The binder covers a mostly helical surface of a conjugal transfer protein from Bacillota, where aromatic rings lie among threonines and charged side chains, flanked by loops. The binder is a nanobody, numbered sequentially rather than by an antibody scheme. All structures and binding outcomes here are computed, not measured.

Target sequence: MTKTASNGTVDSDTVQEVTEFLETFFTFYPTAPDKELAYYVKDNALPPIRRNYIFSELINPVFQKSGHQLQVWISVKYRDETTKGEQISQYVLTLEKDMNWMIVQ

Starting nanobody: QVQLVESGGGLVQAGGSLRLSCAASGYTFSIYSMGWFRQAPGKEREGVAAMYLKTGYKLYADSVKGRFTISRDKGKNTVYLQMDSLKPEDTATYYCAASGGAFFINDYAQWGQGTQVTVSS

Structure prediction before any mutation:
């Protein structure tokens, strides 16, 4: 996955708010049922994964503004409670804010 | 078991303000979110605002955004709902709730007994 550097146009308040959103989402994403995911993900843009993972941290997020959307490249570190090891998963996300933040792609 | 205690409700004129509080006690280890639902007579219960305690992320219903603010005491399981520019349609019983997951799905939320908010025209 090639990391795309930010062009420096995303302000710090937006970065903080999106970081809080993503940390919240990835806390519940591994185990949440579809109806709970709908508060974070539009139109099943991310499939449920249903794994025994505990969210640990976001790693090296990169943000790029694209019109009224925000593209995010991130790695997510989980603790795998079955193996007691680390799991790192990579995501490329498109976010929109319509009242609240949503993953749309 | 978690105990939730709401306070701060009352009677206020339209345009006024109230501040609700909710304190959680007991076994609070598994609380990930706290927030507020409300229910007016003859209506379905609706979510109002939520706060995710670990991240600080906040969500608001459309009907209250810009008028209501959720906040917390740092390091405590107490959340507050500052309600400004109150309208008669905000009249409802307001329930504090706590969840181990996404807040606006209430299948497993623990609930307080509720506090009445009445907004007169």

In the starting model, the nanobody's CDR1 loop touches target Phe28, CDR2 lies along the target helix from Glu20 to Phe28, and CDR3 meets target Lys35, Glu36 and Tyr39. Each step makes two substitutions in the parent, the best nanobody so far.

## Step 1: positions 59 and 102

Leu59→Ser with Ala102→Phe ranks lower than the parent, which stays. Leu59 rests against target Asn100, and Ala102 against target Glu36. The variant cannot be placed reliably, so the effects of shrinking one side chain and enlarging the other remain unclear.

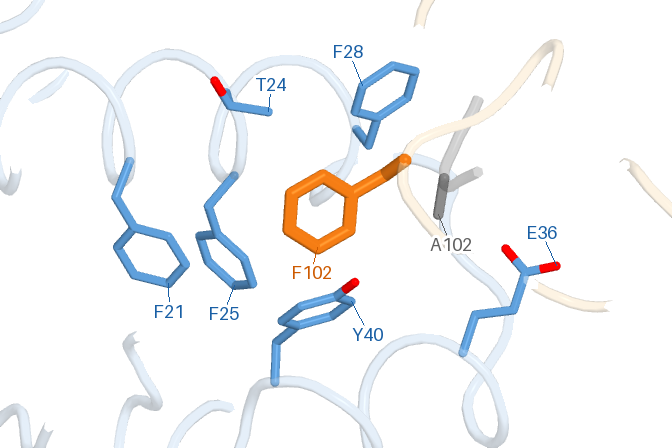
Ala102→Phe near target Phe28 and Glu36, with the old side chain gray, the new one orange and target residues blue. Only one of the repeated predictions is pictured each time, with dashes for its possible hydrogen bonds; a bond that most other predictions lack is treated as absent in the text.

## Step 2: positions 57 and 105

Tyr57→Pro with Ile105→Leu scores far below the parent and is dropped. Tyr57 covers target Glu20, Phe21 and Thr24, while Ile105 meets target Lys35, Glu36 and Tyr39. No dependable complex emerges, but proline removes the aromatic ring and may distort CDR2.

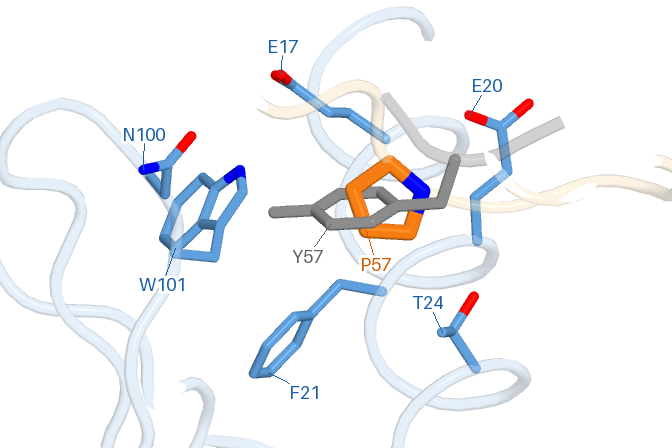
Tyr57→Pro, laid onto the parent's pose, near target Glu20, Phe21 and Thr24.

## Step 3: positions 32 and 52

Tyr32→Ser with Tyr52→Lys underperforms heavily in silico, leaving the parent in place. Both tyrosines touch target Phe28, and Tyr52 also meets target Thr24 and hydrogen-bonds to target Tyr40. The variant's placement is uncertain, though removing two rings from this hydrophobic patch is plausibly costly.

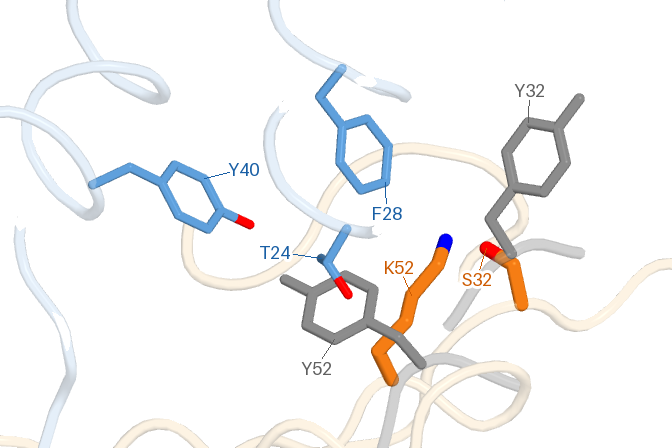
Tyr32→Ser and Tyr52→Lys near target Thr24, Phe28 and Tyr40.

## Step 4: positions 52 and 104

Tyr52→Arg with Phe104→Leu ranks far lower and is discarded. Arginine brings charge to the site beside target Phe28, and leucine replaces the ring lying against target Tyr39. Either could hurt, and there is no trustworthy model to consult.

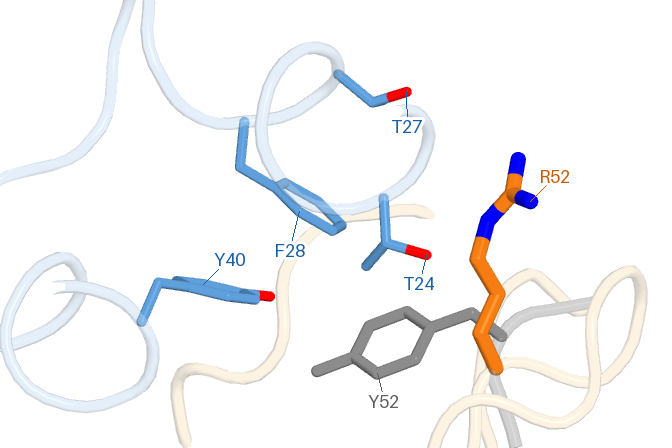
Tyr52→Arg near target Thr24, Phe28 and Tyr40.

## Step 5: positions 57 and 107

With Tyr57→Phe and Asp107→Asn, the design scores below the parent, which is retained. Position 57 loses only a hydroxyl from the ring covering target Phe21, and Asp107 has no lasting target contact. The new contacts are unresolved, and the old ones do not explain the drop.

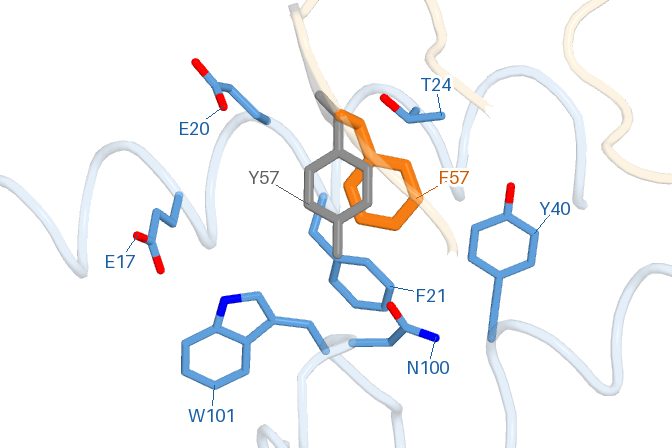
Tyr57→Phe near target Glu20, Phe21 and Trp101.

## Step 6: positions 32 and 57

Tyr32→Phe with Tyr57→Val ranks about level with the parent and is not adopted. Phe32 still meets target Phe28, and Val57 still reaches target Glu20, Phe21 and Thr24. Elsewhere, new contacts include a hydrogen bond from binder Tyr52 to target Glu36. Neither replaced tyrosine seems essential when a nonpolar side chain preserves the packing.

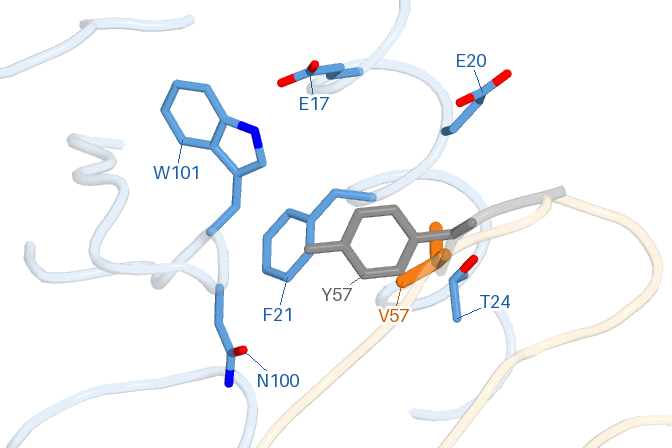
Tyr57→Val near target Glu20, Phe21 and Thr24.

## Step 7: positions 102 and 105

Ala102→Phe with Ile105→Ala ranks far higher and becomes the parent. Where Ala102 reaches only target Glu36, the ring also covers target Phe28, Ala32 and Pro33, a nonpolar patch suited to it. Ala105 gives up target Tyr39 but stays against Lys35 and Glu36. Its backbone now hydrogen-bonds to that glutamate, as does binder Tyr52. The ring may bury more surface while alanine lets the loop settle closer, but their contributions cannot be separated.

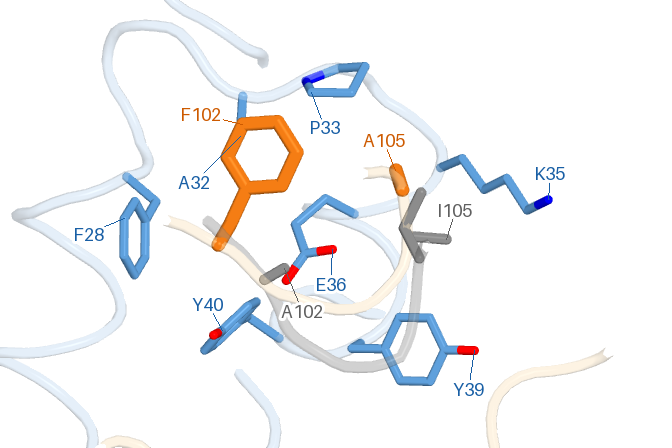
Ala102→Phe and Ile105→Ala near target Phe28, Pro33 and Glu36.

## Step 8: positions 56 and 57

Gly56→Leu with Tyr57→Lys scores far below the new parent and is set aside. Gly56 only grazes target Glu20, while Tyr57 covers target Glu20, Phe21 and Thr24. Without a reliable structure, we can only suggest that leucine strains the turn or that lysine's charge suits the site poorly.

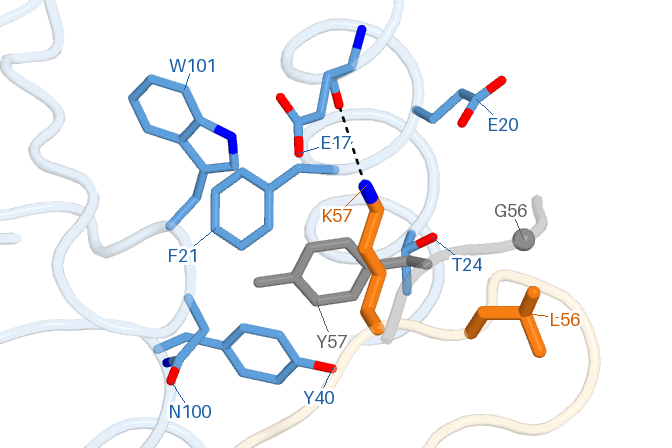
Gly56→Leu and Tyr57→Lys near target Glu20 and Phe21.

## Step 9: positions 52 and 107

Tyr52→Phe with Asp107→Pro outperforms the parent in silico, and both carry forward. Phe52 stays against target Thr24 and Phe28 but loses the hydrogen bonds to target Glu36 and Tyr40. Position 107 makes no steady contact before or after, so contacts do not explain the gain. Proline might stiffen CDR3, or the hydroxyl's bonds might not repay the cost of leaving water.

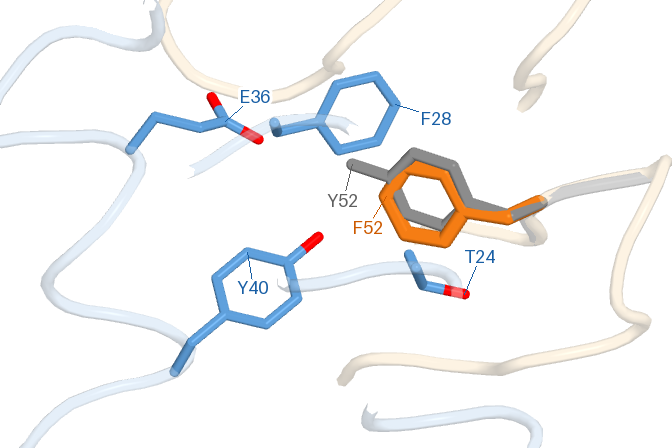
Tyr52→Phe near target Phe28, Glu36 and Tyr40.

## Step 10: positions 54 and 108

Lys54→Phe with Tyr108→Asp roughly ties with the parent, which stays. Unlike the lysine, Phe54 settles against target Thr24, Thr27 and Phe28, while position 108 remains without a steady partner. The added contact may be worth little, or the aspartate may offset it.

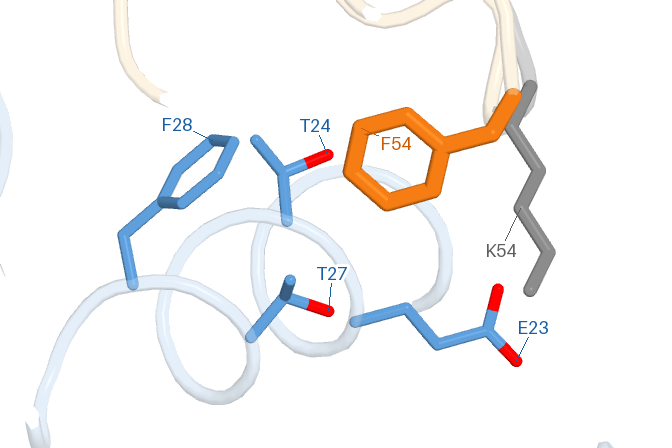
Lys54→Phe near target Thr24, Thr27 and Phe28.

## Step 11: positions 57 and 59

Tyr57→Lys with Leu59→Met ranks far lower and is dropped. In this parent, Tyr57 supplements its packing with a hydrogen bond to the backbone of target Trp101, and Leu59 touches target Tyr40 and Asn100. Two flexible chains, one charged, may fill these sites poorly, although their placement is uncertain.

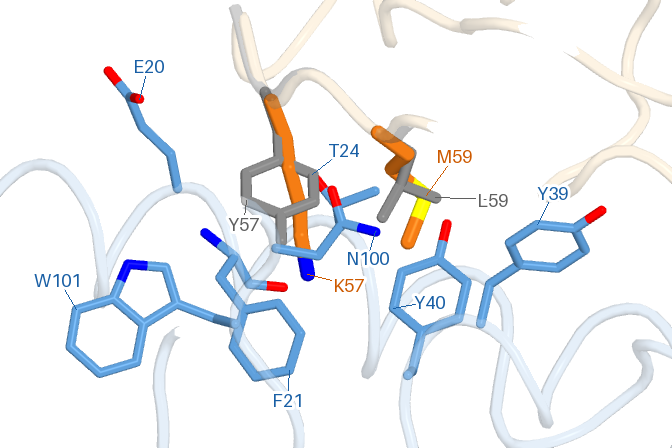
Tyr57→Lys and Leu59→Met, laid onto the parent's pose, near target Phe21, Tyr40 and Asn100.

## Step 12: positions 52 and 103

Combining Phe52→Leu with Phe103→Trp puts the score far below the parent's, and neither is kept. Phe52 lies against target Thr24 and Phe28, and the Phe103 backbone bonds to target Glu36. No convincing complex results. Leucine may lack the necessary flat face, or tryptophan may displace the loop.

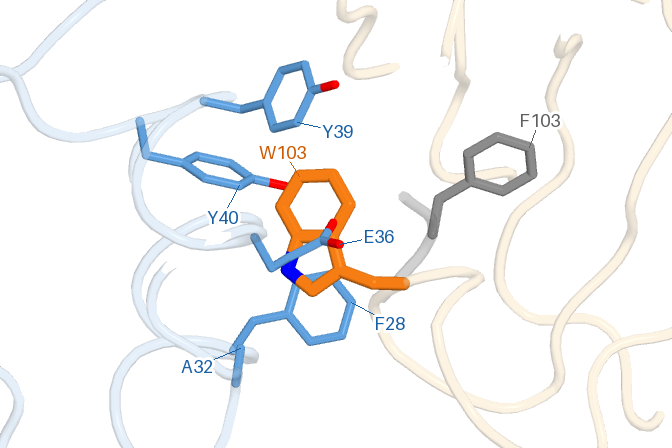
Phe103→Trp, laid onto the parent's pose, near target Glu36, Tyr39 and Tyr40.

## Step 13: positions 102 and 105

Phe102→Ala with Ala105→Leu underperforms greatly in silico, so the parent stands. Position 102 loses target Ala32 and Pro33, while Leu105 gains target Tyr39. Binder Phe103 also loses its backbone bond to target Glu36, and binder Leu59 leaves target Tyr40. Bulk at 105 apparently cannot replace a ring at 102.

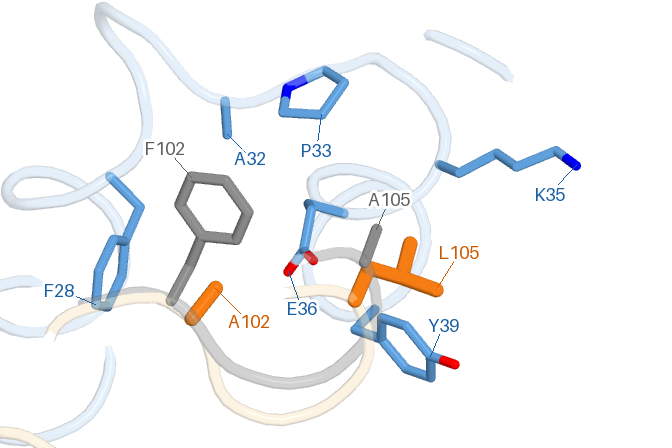
Phe102→Ala and Ala105→Leu near target Pro33, Glu36 and Tyr39.

## Step 14: positions 103 and 104

Phe103→Tyr with Phe104→His ranks far lower and is discarded. Both parent residues hydrogen-bond to target Glu36 through their backbones, and Phe104 leans on target Glu36 and Tyr39. More polar rings may unsettle this arrangement, but the model is too uncertain to show how.

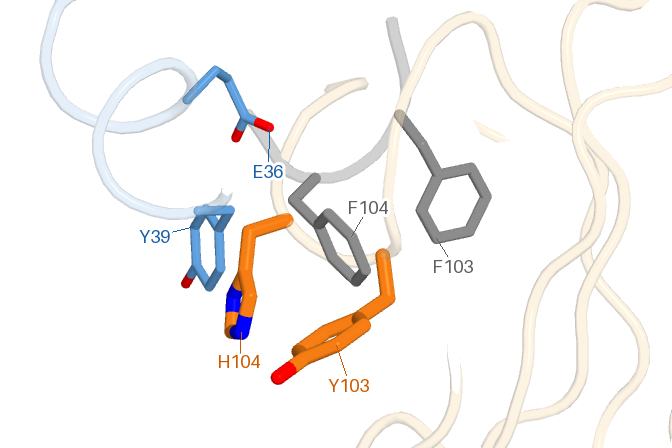
Phe103→Tyr and Phe104→His near target Glu36 and Tyr39.

## Step 15: positions 52 and 59

The pair Phe52→Leu and Leu59→Met scores far below the parent and goes no further. The first alters packing against target Thr24 and Phe28, the second against target Tyr40 and Asn100. The new contacts are unknown, but both replacements are nonpolar, suggesting that shape matters beyond hydrophobicity.

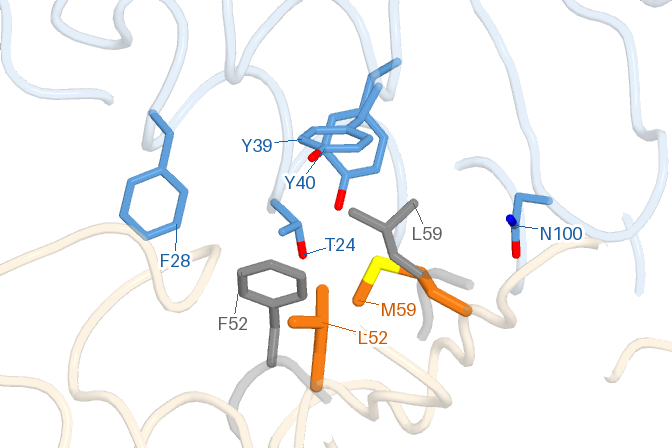
Phe52→Leu and Leu59→Met near target Phe28, Tyr40 and Asn100.

## Step 16: positions 102 and 105

Phe102→Gly with Ala105→Leu ranks far lower, leaving the parent unchanged. Glycine merely brushes target Phe28 and Glu36 and loses Ala32 and Pro33, whereas Leu105 keeps alanine's contacts. The missing ring is the likelier cause, though leucine may contribute.

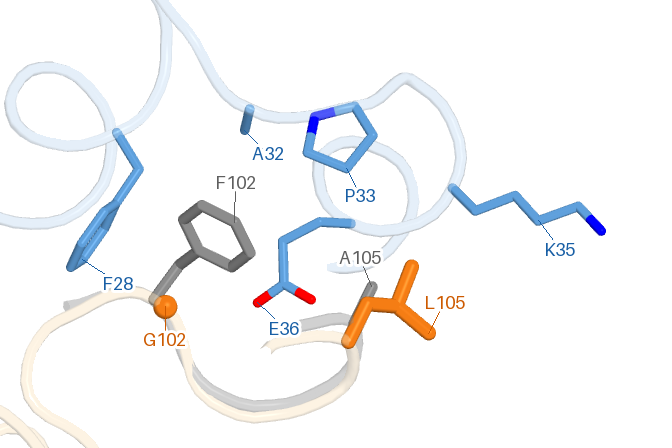
Phe102→Gly and Ala105→Leu near target Phe28, Pro33 and Glu36.

## Step 17: positions 57 and 102

Tyr57→Leu with Phe102→Tyr scores above the parent and replaces it. Leu57 keeps target Phe21 and Thr24 but gives up target Glu20 and the bond to target Trp101. Tyr102 covers the same residues as phenylalanine. The nonpolar packing survives, but the contacts do not reveal why the pair improves.

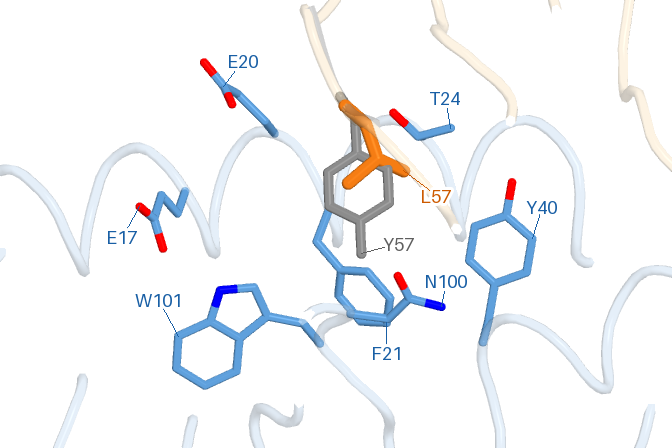
Tyr57→Leu near target Phe21, Thr24 and Trp101.

## Step 18: positions 101 and 104

Gly101→Ile with Phe104→Gln underperforms by a wide margin in silico and is dropped. Binder Gly101 just skims target Phe28, so isoleucine may crowd it, while glutamine removes the ring against target Glu36 and Tyr39. Both readings are tentative because the variant has no reliable placement.

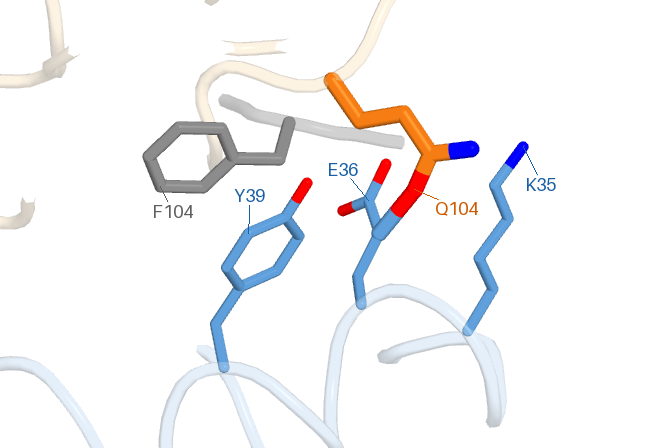
Phe104→Gln near target Lys35, Glu36 and Tyr39.

## Step 19: positions 58 and 104

Lys58→Val with Phe104→Leu ranks lower and is not kept. Position 58 only grazes target Asn100 either way. Leu104 retains target Tyr39 and the backbone bond to target Glu36 but no longer packs against that glutamate, which may account for the decline.

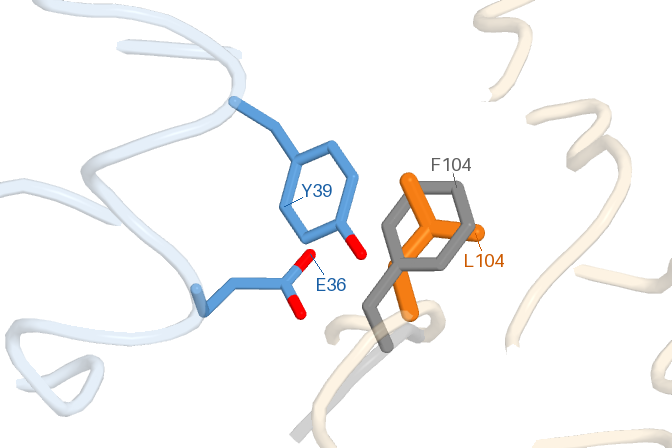
Phe104→Leu near target Glu36 and Tyr39.

## What the target wants

The best design comes from step 17 and ranks far higher than the start, with a confidently predicted interface. It carries Tyr52→Phe, Tyr57→Leu, Ala102→Tyr, Ile105→Ala and Asp107→Pro.

Final nanobody: QVQLVESGGGLVQAGGSLRLSCAASGYTFSIYSMGWFRQAPGKEREGVAAMFLKTGLKLYADSVKGRFTISRDKGKNTVYLQMDSLKPEDTATYYCAASGGYFFANPYAQWGQGTQVTVSS

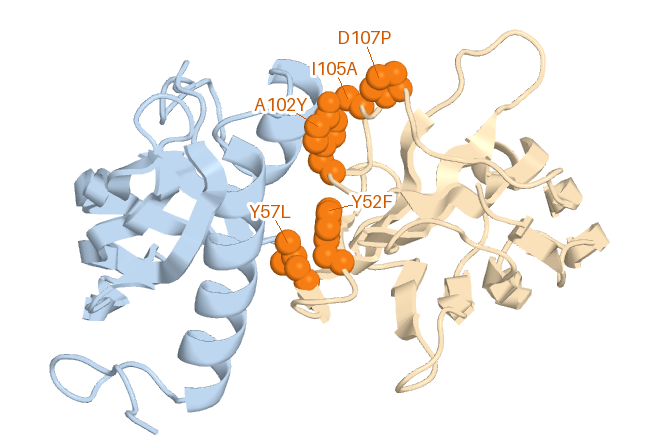
The final complex, with the target pale blue, the binder pale orange and side chains that differ from the start as orange spheres.

Because substitutions come in pairs, preferences at single positions are inferences. In CDR3, the predictions favor an aromatic ring at 102, covering target Phe28, Ala32, Pro33 and Glu36, together with a small alanine at 105. They also favor keeping phenylalanines at 103 and 104, with the backbone from 103 to 105 hydrogen-bonded to target Glu36. Proline is accommodated at 107 without steady target contact.

In CDR2, the predictions favor phenylalanine at 52 against target Thr24 and Phe28, leucine at 57 against target Phe21 and Thr24, and leucine at 59 against target Tyr40 and Asn100. Tyrosine and valine are also tolerated at 57. Designs expected to bind well avoid positive charge at 52 or 57, proline at 57, replacement of Leu59, and loss of the ring at 52, 102 or 104.